# Reading the interface between a minibinder and an Amycolatopsis DUF3558 protein

The binder covers a patch of strands, loops and helical residues on a DUF3558 domain-containing protein from Amycolatopsis. This surface mixes exposed hydrophobic side chains with serines, threonines and charged groups.

Target sequence: MRRTLVLISASLLTLAACTTPNKGTPAPAGTTQSQAPPASSTDGVPKVTNPIDTARFKQAPCDTLTRAQIAELLGSEATSTPDLNAQSGPTCRWNVPEVSQASVSVTYIKANTAGLTAIYAKRNTTFPFFQPMESINGYPTVAYGLVDERSDGRCAIALGTSDQEVIDVAIAQSEKNIGKSDPCAAAHNVVSKVLDNLRKVN

Starting binder sequence: MKVEELEMDFKDYDDFLKFVKARVSKKFIEKVIKKTLKSFRKKHPKFQPGGIEFIMKLFFKDFRKMFIKEYKKELKK

Predicted starting complex, target first:
């Protein structure tokens, strides 16, 4: 397969030669990638104009969703499991042990100080599943993952709480509910509840 | 793609994925990753995906081993 390197240089010299002559010079500003939407950011990453202070929740991540909200989402028998020392950052998981895979998790990602910029930078590498969703109250959301897991009832959303912080909100539907609704729509609804709680104490 | 190439000394998951993406179709890769995640969660039942980029730093070698197993299975179809 070493011939692929030769093909790269000849990689379609014909295709390159078939482009307009302006490719021999820097493309006009309209075609350069440096023209990513200037209204949002230089990399096309949505900005957060009203950052949320999440410090309280990093010390008590299971306060991110109320018992009433979890009972609505998972039933009254759901349990919470905090992990303040998770390697990715403070985490809470809610699940219904011994009943199903149904779960909600929230992670305050500690090592990511570039916010959604770091997530968008991985958009064709780590995250081939990458679907920006509707912002909630000006807070950008993106469904993302190593692969599309919706057919297994799973979705994770990266929520931008500031230009420097992302919260991961992930769900798994019970096995019997797989295929009955879009797990990313369900995850987006969970993000709405998360934001209601985060903004109350901001 | 030769299976032995998947055992090369890759820097991280992104480097590994870039190598694989250059050699097999997107549909094939996604199918193998999906099956690999199922196997991975069985082996690591407490795995929580939050910040998966950072967790892959810890689990990349184990994930790659399971990927190779699923890749071999998928080639037979």
């Amino acid at each position: 397969m070493r011939r692929t390197l030769v093909l790269i240089s000849a990689s379609l010299l014909t295709l390159a030669a078939c482009t307009t002559p302006n490719k021999g010079t820097p493309a006009p500003a309209g075609t350069t990638q440096s023209q990513a939407p200037p209204a949002s950011s230089t990399d096309g990453v949505p900005k957060v104009t009203n950052p949320i202070d999440t410090a309280r929740f990093k010390q008590a991540p299971c306060d991110t969703l109320t018992r009433a909200q979890i009972a609505e989402l998972l039933g009254s028998e759901a349990t919470s499991t905090p992990d303040l020392n998770a390697q990715s950052g403070p985490t809470c998981r809610w699940n219904v042990p011994e009943v199903s895979q149904a779960s909600v998790s929230v992670t305050y990602i500690k090592a990511n100080t570039a916010g959604l910029t770091a997530i968008y930078a991985k958009r064709n590498t780590t995250f081939p599943f990458f679907q920006p969703m509707e912002s909630i109250n000006g807070y950008p959301t993106v469904a993302y993952g190593l692969v599309d897991e919706r057919s297994d009832g799973r979705c994770a959303i990266a929520l931008g709480t500031s230009d420097q912080e992302v919260i991961d909100v992930a769900i798994a539907q019970s096995e019997k509910n797989i295929g009955k609704s879009d797990p990313c729509a369900a995850a987006h609804n969970v993000v709405s509840k998360v934001l209601d709680n985060l903004r109350k104490v901001n | 793609m030769k299976v032995e190439e998947l055992e090369m000394d890759f820097k991280d998951y992104d480097d590994f994925l870039k190598f694989v993406k250059a050699r097999v179709s997107k549909k094939f890769i996604e199918k193998v990753i999906k099956k690999t995640l199922k196997s991975f969660r069985k082996k690591h039942p407490k795995f929580q995906p939050g910040g998966i980029e950072f967790i892959m730093k810890l689990f990349f070698k184990d994930f790659r081993k399971m990927f190779i197993k699923e890749y071999k299975k998928e080639l037979k179809k």

Every structure and binding outcome here is computed, not measured. Each variant is compared with the reference, meaning the best design so far. Residues numbered up to 77 below are the binder's, and all higher numbers are the target's.

## 1. Positions 14 and 52

Alanine goes in place of Asp14, which pairs with target Lys122 and hydrogen-bonds to Thr126, and glycine in place of Ile52, a loop residue against Phe127 and Leu146. This is a far better predicted binder and becomes the reference.

Both new residues make little contact, but neighboring Gly51 gains a backbone-to-backbone hydrogen bond with Leu146. A less bulky loop may settle closer, though neither mutation is tested alone.

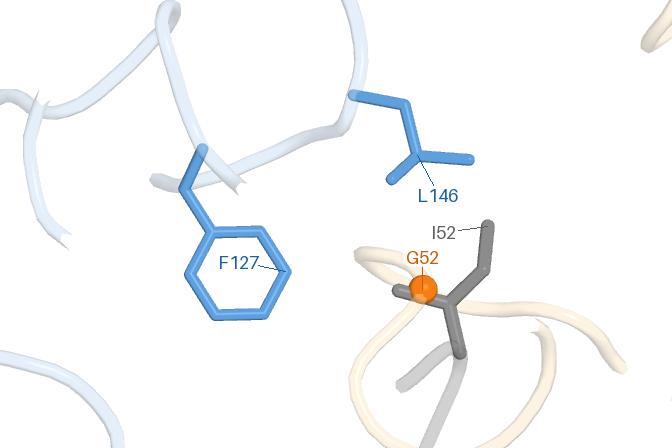
Glycine in place of Ile52 near Phe127 and Leu146, with the old residue gray, the new one orange and target residues blue. Here and below, any dashes link polar atoms that lie close in one sampled model; the description keeps to bonds found in a majority of the models.

## 2. Positions 37 and 58

Alanines go in place of Leu37 and Leu58, helical residues resting on target Glu149 and Gln87 respectively. The pair is predicted to impair binding. The binder shifts, with Ala37 meeting Val147 and Ala58 lacking a steady partner, so the leucines may help seat their helices.

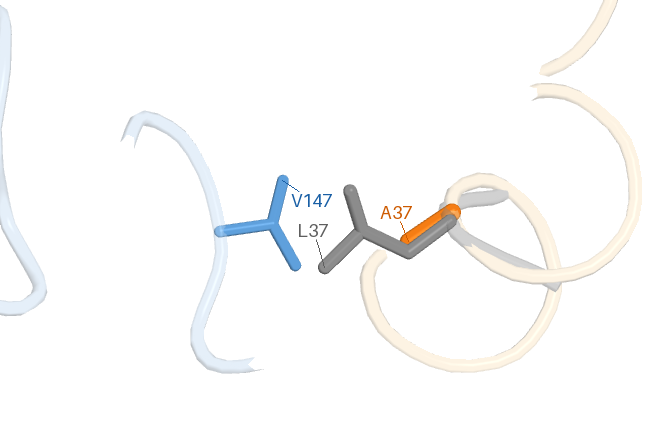
Alanine in place of Leu37 near target Val147, with the old binder overlaid on the new pose.

## 3. Positions 14 and 46

Aspartate returns in place of Ala14, which only grazes target Thr126, alongside serine in place of Lys46, which has no stable contact. This variant is expected to be a stronger binder, and both mutations carry forward.

In a shifted pose, Asp14 regains its bonds to Lys122 and Thr126, while Ser46 hydrogen-bonds to Asp83 and touches Thr91. Either set of polar contacts could explain the gain.

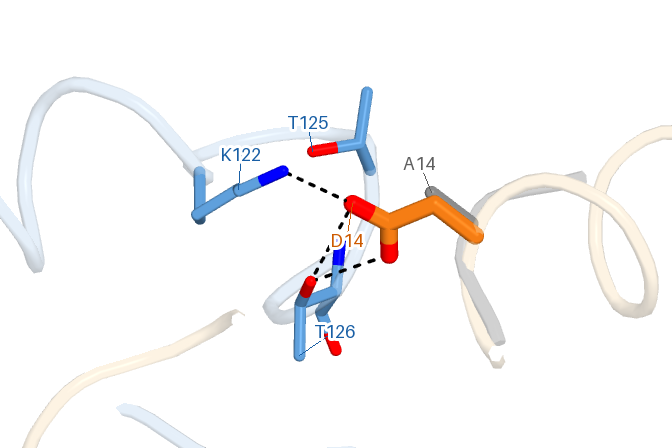
Aspartate in place of Ala14, with target Lys122, Thr125 and Thr126.

## 4. Positions 14 and 58

Tyrosine goes in place of Asp14, the partner of target Lys122 and Thr126, and phenylalanine in place of Leu58, which brushes Gln87. The variant is predicted to bind more weakly. Tyr14 lies against Thr125 and Phe58 against Gln87, packing that apparently fails to repay the lost salt bridge and hydrogen bonds.

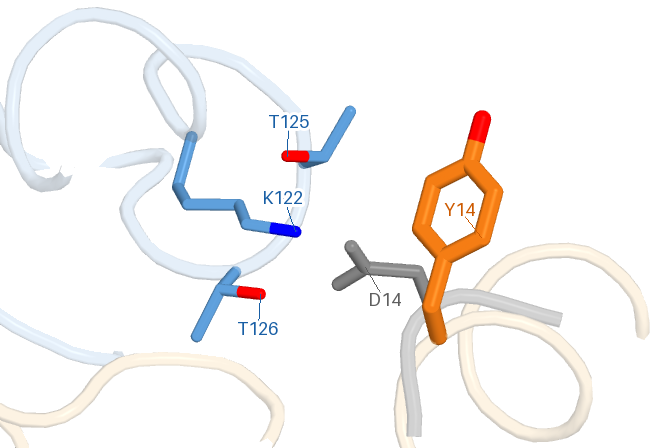
Tyrosine in place of Asp14, with target Lys122, Thr125 and Thr126.

## 5. Positions 13 and 58

Glutamine in place of Tyr13, which covers target Thr126 and Leu146, accompanies phenylalanine in place of Leu58, near Gln87. Together they are expected to reduce affinity.

Phe58 reaches Gln87 and Ser88, but the pose moves, Gln13 finds no steady partner and Asp14 loses its polar bonds. The tyrosine ring may help hold its neighbor in position.

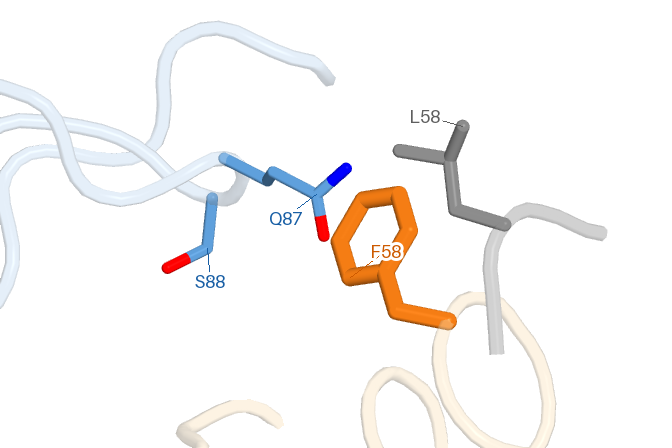
Phenylalanine in place of Leu58 beside target Gln87 and Ser88.

## 6. Positions 14 and 34

Leucine goes in place of Asp14, bonded to target Lys122 and Thr126, and methionine in place of Lys34, which lies along Val147 and Glu149 and hydrogen-bonds to Ser151. Predicted binding is about unchanged, and the reference stays.

Leu14 touches Thr125 and Thr126, Met34 keeps the Glu149 contact, and binder Lys38 pairs with Asp152. These contacts may offset the lost polar bonds.

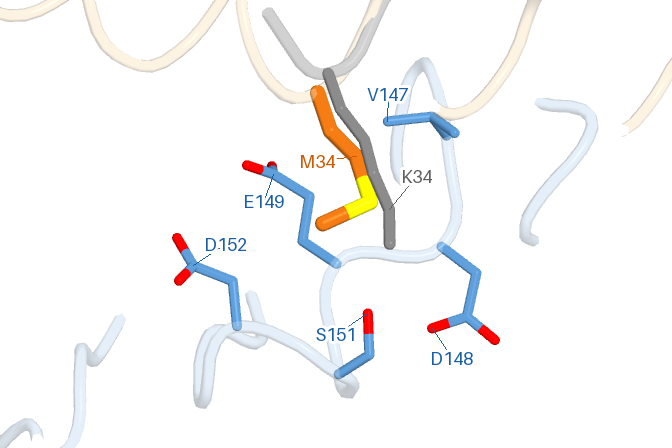
Methionine in place of Lys34 near target Val147, Glu149, Ser151 and Asp152.

## 7. Positions 21 and 56

This variant has isoleucine in place of Lys21, which hydrogen-bonds to the target backbone at Asn124, and phenylalanine in place of Met56, which contacts Leu146. It is a poorer predicted binder. Phe56 adds a contact with Thr126, but Ile21 disengages, and the lost hydrogen bond may outweigh the extra packing.

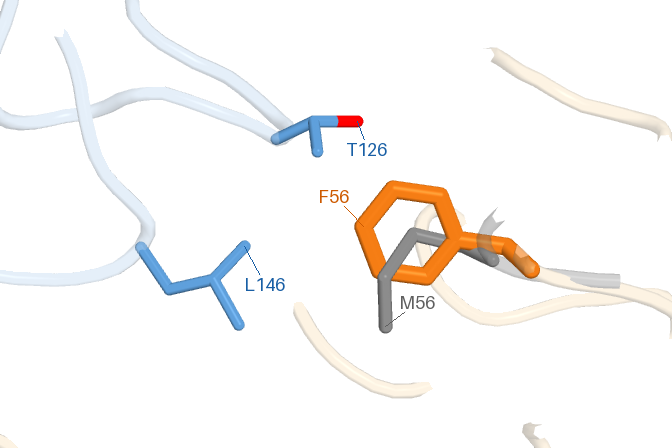
Phenylalanine in place of Met56 beside target Thr126 and Leu146.

## 8. Positions 34 and 41

Asparagines go in place of Lys34, on target Val147, Glu149 and Ser151, and Arg41, which forms a salt bridge with Glu149 beside Arg154. The mutations are expected to reduce affinity greatly.

The binder cannot be placed reliably, so its new contacts are unknown. Asparagine plausibly lacks the reach and charge that suit this acidic stretch.

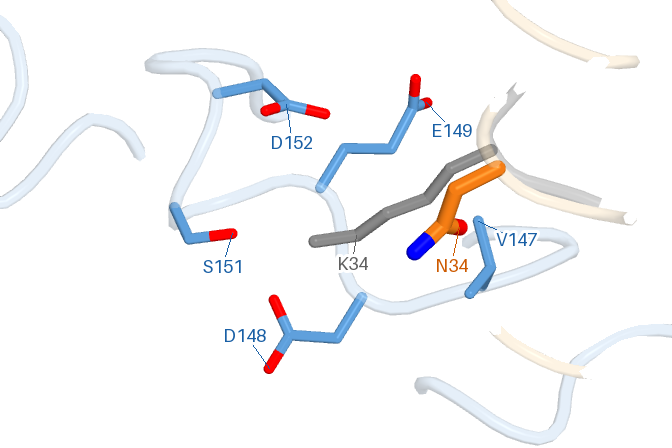
Asparagine in place of Lys34, overlaid on the earlier pose near target Val147, Glu149 and Ser151.

## 9. Positions 48 and 50

Alanine goes in place of Gln48, which touches target Thr107 and Asp168 and bonds through its backbone to Ser88. Aspartate goes in place of Gly50, whose backbone bonds to Asn112 and Tyr144. Expected affinity is much the same, and neither is kept.

Ala48 preserves those three contacts, suggesting that they need little side chain, while Asp50 rests on Ile109.

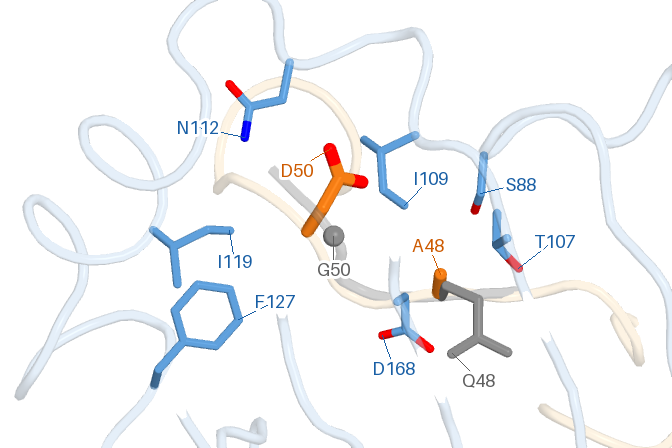
Alanine in place of Gln48 and aspartate in place of Gly50, near target Ser88, Thr107, Ile109, Asn112 and Asp168.

## 10. Positions 24 and 49

Phenylalanine goes in place of Val24, which has no steady target contact, and serine in place of Pro49, which sits against Phe127 and Tyr144. This is predicted to impair binding.

Phe24 stays unengaged. Ser49 hydrogen-bonds to Asp168, but the binder shifts and Gln48 loses its bond to Ser88. Proline's rigidity may help shape this loop.

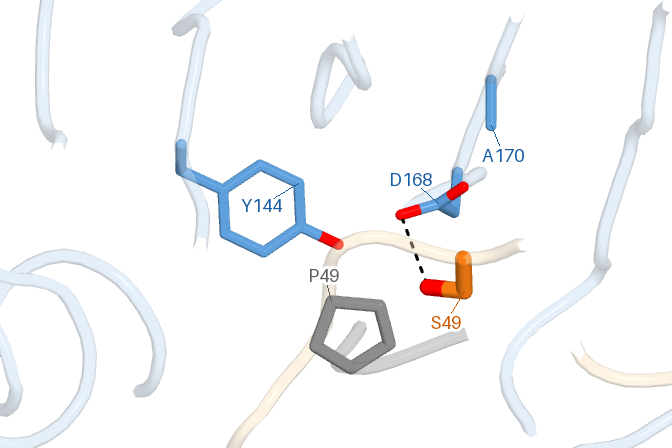
Serine in place of Pro49 near target Tyr144, Asp168 and Ala170, with the old binder overlaid on the new pose.

## 11. Positions 34 and 48

Threonine goes in place of Lys34, on target Val147, Glu149 and Ser151, and tyrosine in place of Gln48, on Ser88, Thr107 and Asp168. The result is a far poorer predicted binder.

Thr34 only skims Val147 and Asp152, while Tyr48 hydrogen-bonds to Arg93 and meets Ser105 and Ala170. Threonine may be too short, the ring too bulky for the original site, or both.

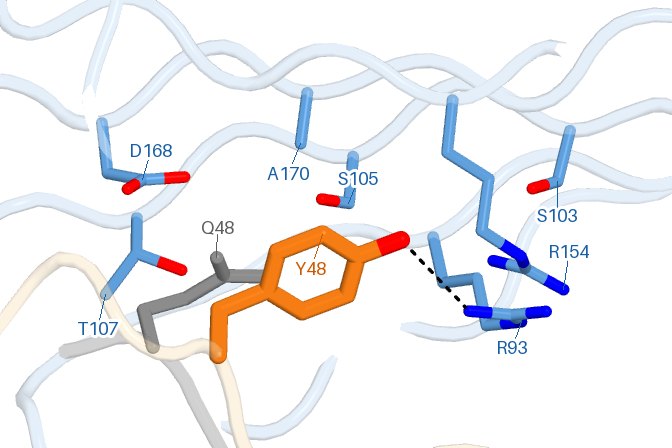
Tyrosine in place of Gln48 among target Arg93, Ser105, Thr107, Asp168 and Ala170.

## 12. Positions 41 and 45

Lysine in place of Arg41, which contacts target Glu149 and Arg154, comes with arginine in place of Pro45, which grazes Arg93. The variant is predicted to bind much more weakly.

Lys41 keeps the salt bridge but not the Arg154 packing, Arg45 approaches the positive Arg93, and Asp14 loses its polar bonds. Charge repulsion and a looser loop are plausible causes.

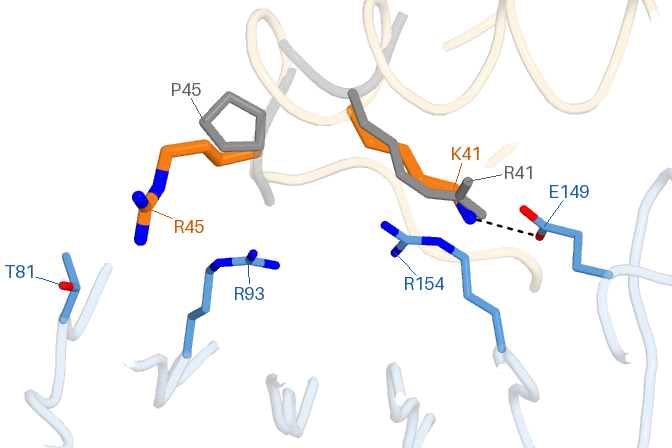
Lysine in place of Arg41 and arginine in place of Pro45, with target Arg93, Glu149 and Arg154.

## 13. Positions 17 and 37

Threonine goes in place of Leu17, lightly touching target Thr125, and histidine in place of Leu37, now against Leu146. A weaker binder is expected.

Thr17 disengages and His37 contacts Leu146 and Val147, while binder Tyr13, Glu30 and Ile33 each lose a contact. A polar ring may disturb packing around this hydrophobic patch.

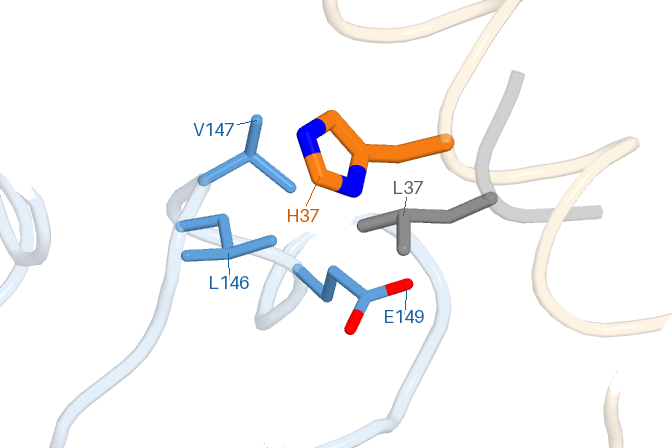
Histidine in place of Leu37 near target Leu146, Val147 and Glu149.

## 14. Positions 46 and 55

Methionine goes in place of Ser46, which bonds to target Asp83 and touches Thr91, and leucine in place of Ile55, on Ser88 and Ala111. The pair is expected to reduce affinity.

Met46 spreads over Thr81, Asp83, Ala86, Thr91 and Arg93, and Leu55 trades Ala111 for Gln87. Broader contact with a mostly polar surface may not replace serine's hydrogen bond.

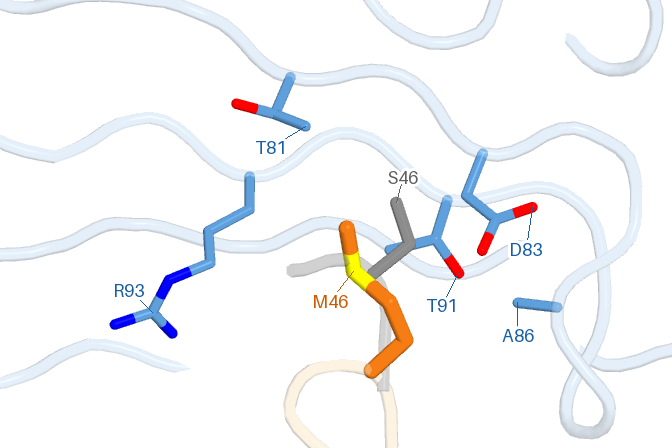
Methionine in place of Ser46 among target Thr81, Asp83, Ala86, Thr91 and Arg93.

## 15. Positions 54 and 59

Isoleucine goes in place of Phe54, on target Ala111, and tyrosine in place of Phe59, on Gln87. These mutations are predicted to impair binding severely.

Ile54 still meets Ala111, but Tyr59 has no steady partner, Tyr13 loses its packing and Asp14 its salt bridge. The local contacts do not explain so large an effect.

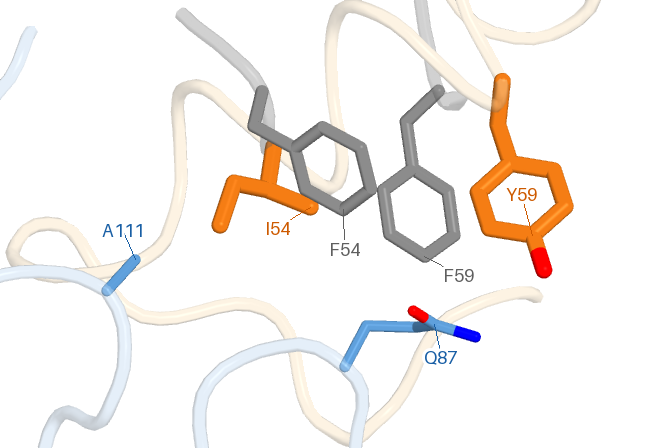
Isoleucine in place of Phe54 and tyrosine in place of Phe59 near target Gln87 and Ala111, with the old binder overlaid on the new pose.

## 16. Positions 34 and 54

Arginine goes in place of Lys34, on target Val147, Glu149 and Ser151, and glutamate in place of Phe54, on Ala111. The variant is predicted to bind more tightly and becomes the reference.

Arg34 stays on Val147, hydrogen-bonds to the Asp148 backbone and forms a salt bridge with Asp152, while Glu54 meets Gln87. Arginine's ability to bond to several partners probably suits this acidic stretch, though Glu54 may also contribute.

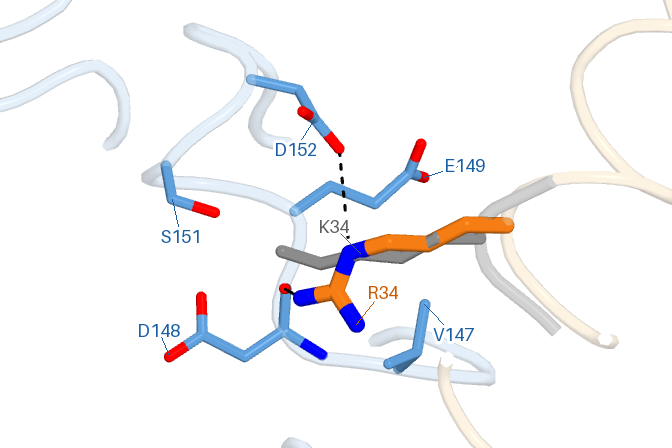
Arginine in place of Lys34 near target Val147, Asp148 and Asp152.

## 17. Positions 33 and 48

Lysine goes in place of Ile33, on target Leu146 and Val147, and arginine in place of Gln48, which contacts Ser88, Ser105, Thr107 and Asp168. Predicted affinity hardly moves, so the reference stands.

Lys33 keeps the packing and bonds to the Leu146 backbone, while Arg48 trades the Ser105 hydrogen bond for a salt bridge with Asp168. The cost of stripping water from these charges may cancel the gains.

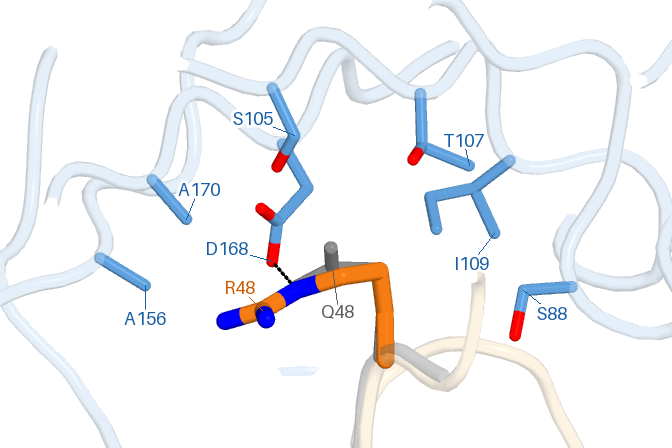
Arginine in place of Gln48 among target Ser88, Ser105, Thr107 and Asp168.

## What this target wants from a binder

The best design is variant 16: MKVEELEMDFKDYDDFLKFVKARVSKKFIEKVIRKTLKSFRKKHPSFQPGGGEEIMKLFFKDFRKMFIKEYKKELKK

It differs from the start by Arg34, Ser46, Gly52 and Glu54, and is a far better predicted binder with a confidently modelled interface.

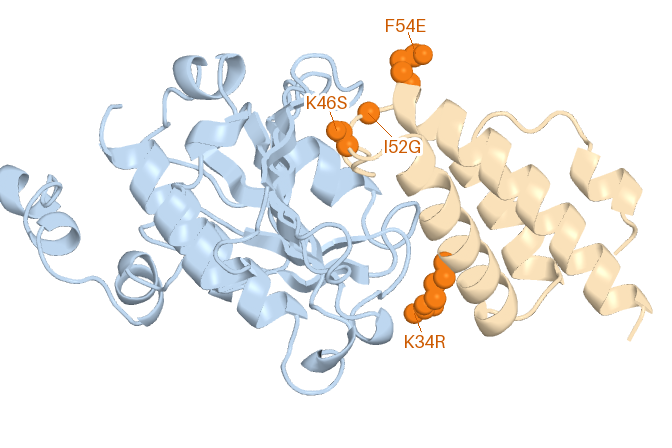
The final complex, with the target pale blue, the binder pale orange and side chains that differ from the start as orange spheres.

Because the mutations come in pairs, preferences at single positions remain inferences. The predictions favor covering target Leu146 and Val147 with aromatic and aliphatic side chains, here Tyr13, Ile33, Phe47 and Phe59, with Leu37 nearby. Facing the acidic stretch from Asp148 to Asp152, they favor long, positive side chains, with arginine at 34 and 41. Aspartate at 14 complements Lys122 and Thr126, although it is not indispensable.

In the binder's loop, the favored pattern is a small hydrogen-bond donor at 46, proline at 49 and glycine at 52, while 48 accommodates glutamine, alanine or arginine. The predictions argue against short side chains at 34, an aromatic ring at 48, a positive charge at 45 beside target Arg93, and giving up the hydrogen-bonding groups at 21 or 46 for hydrophobic bulk.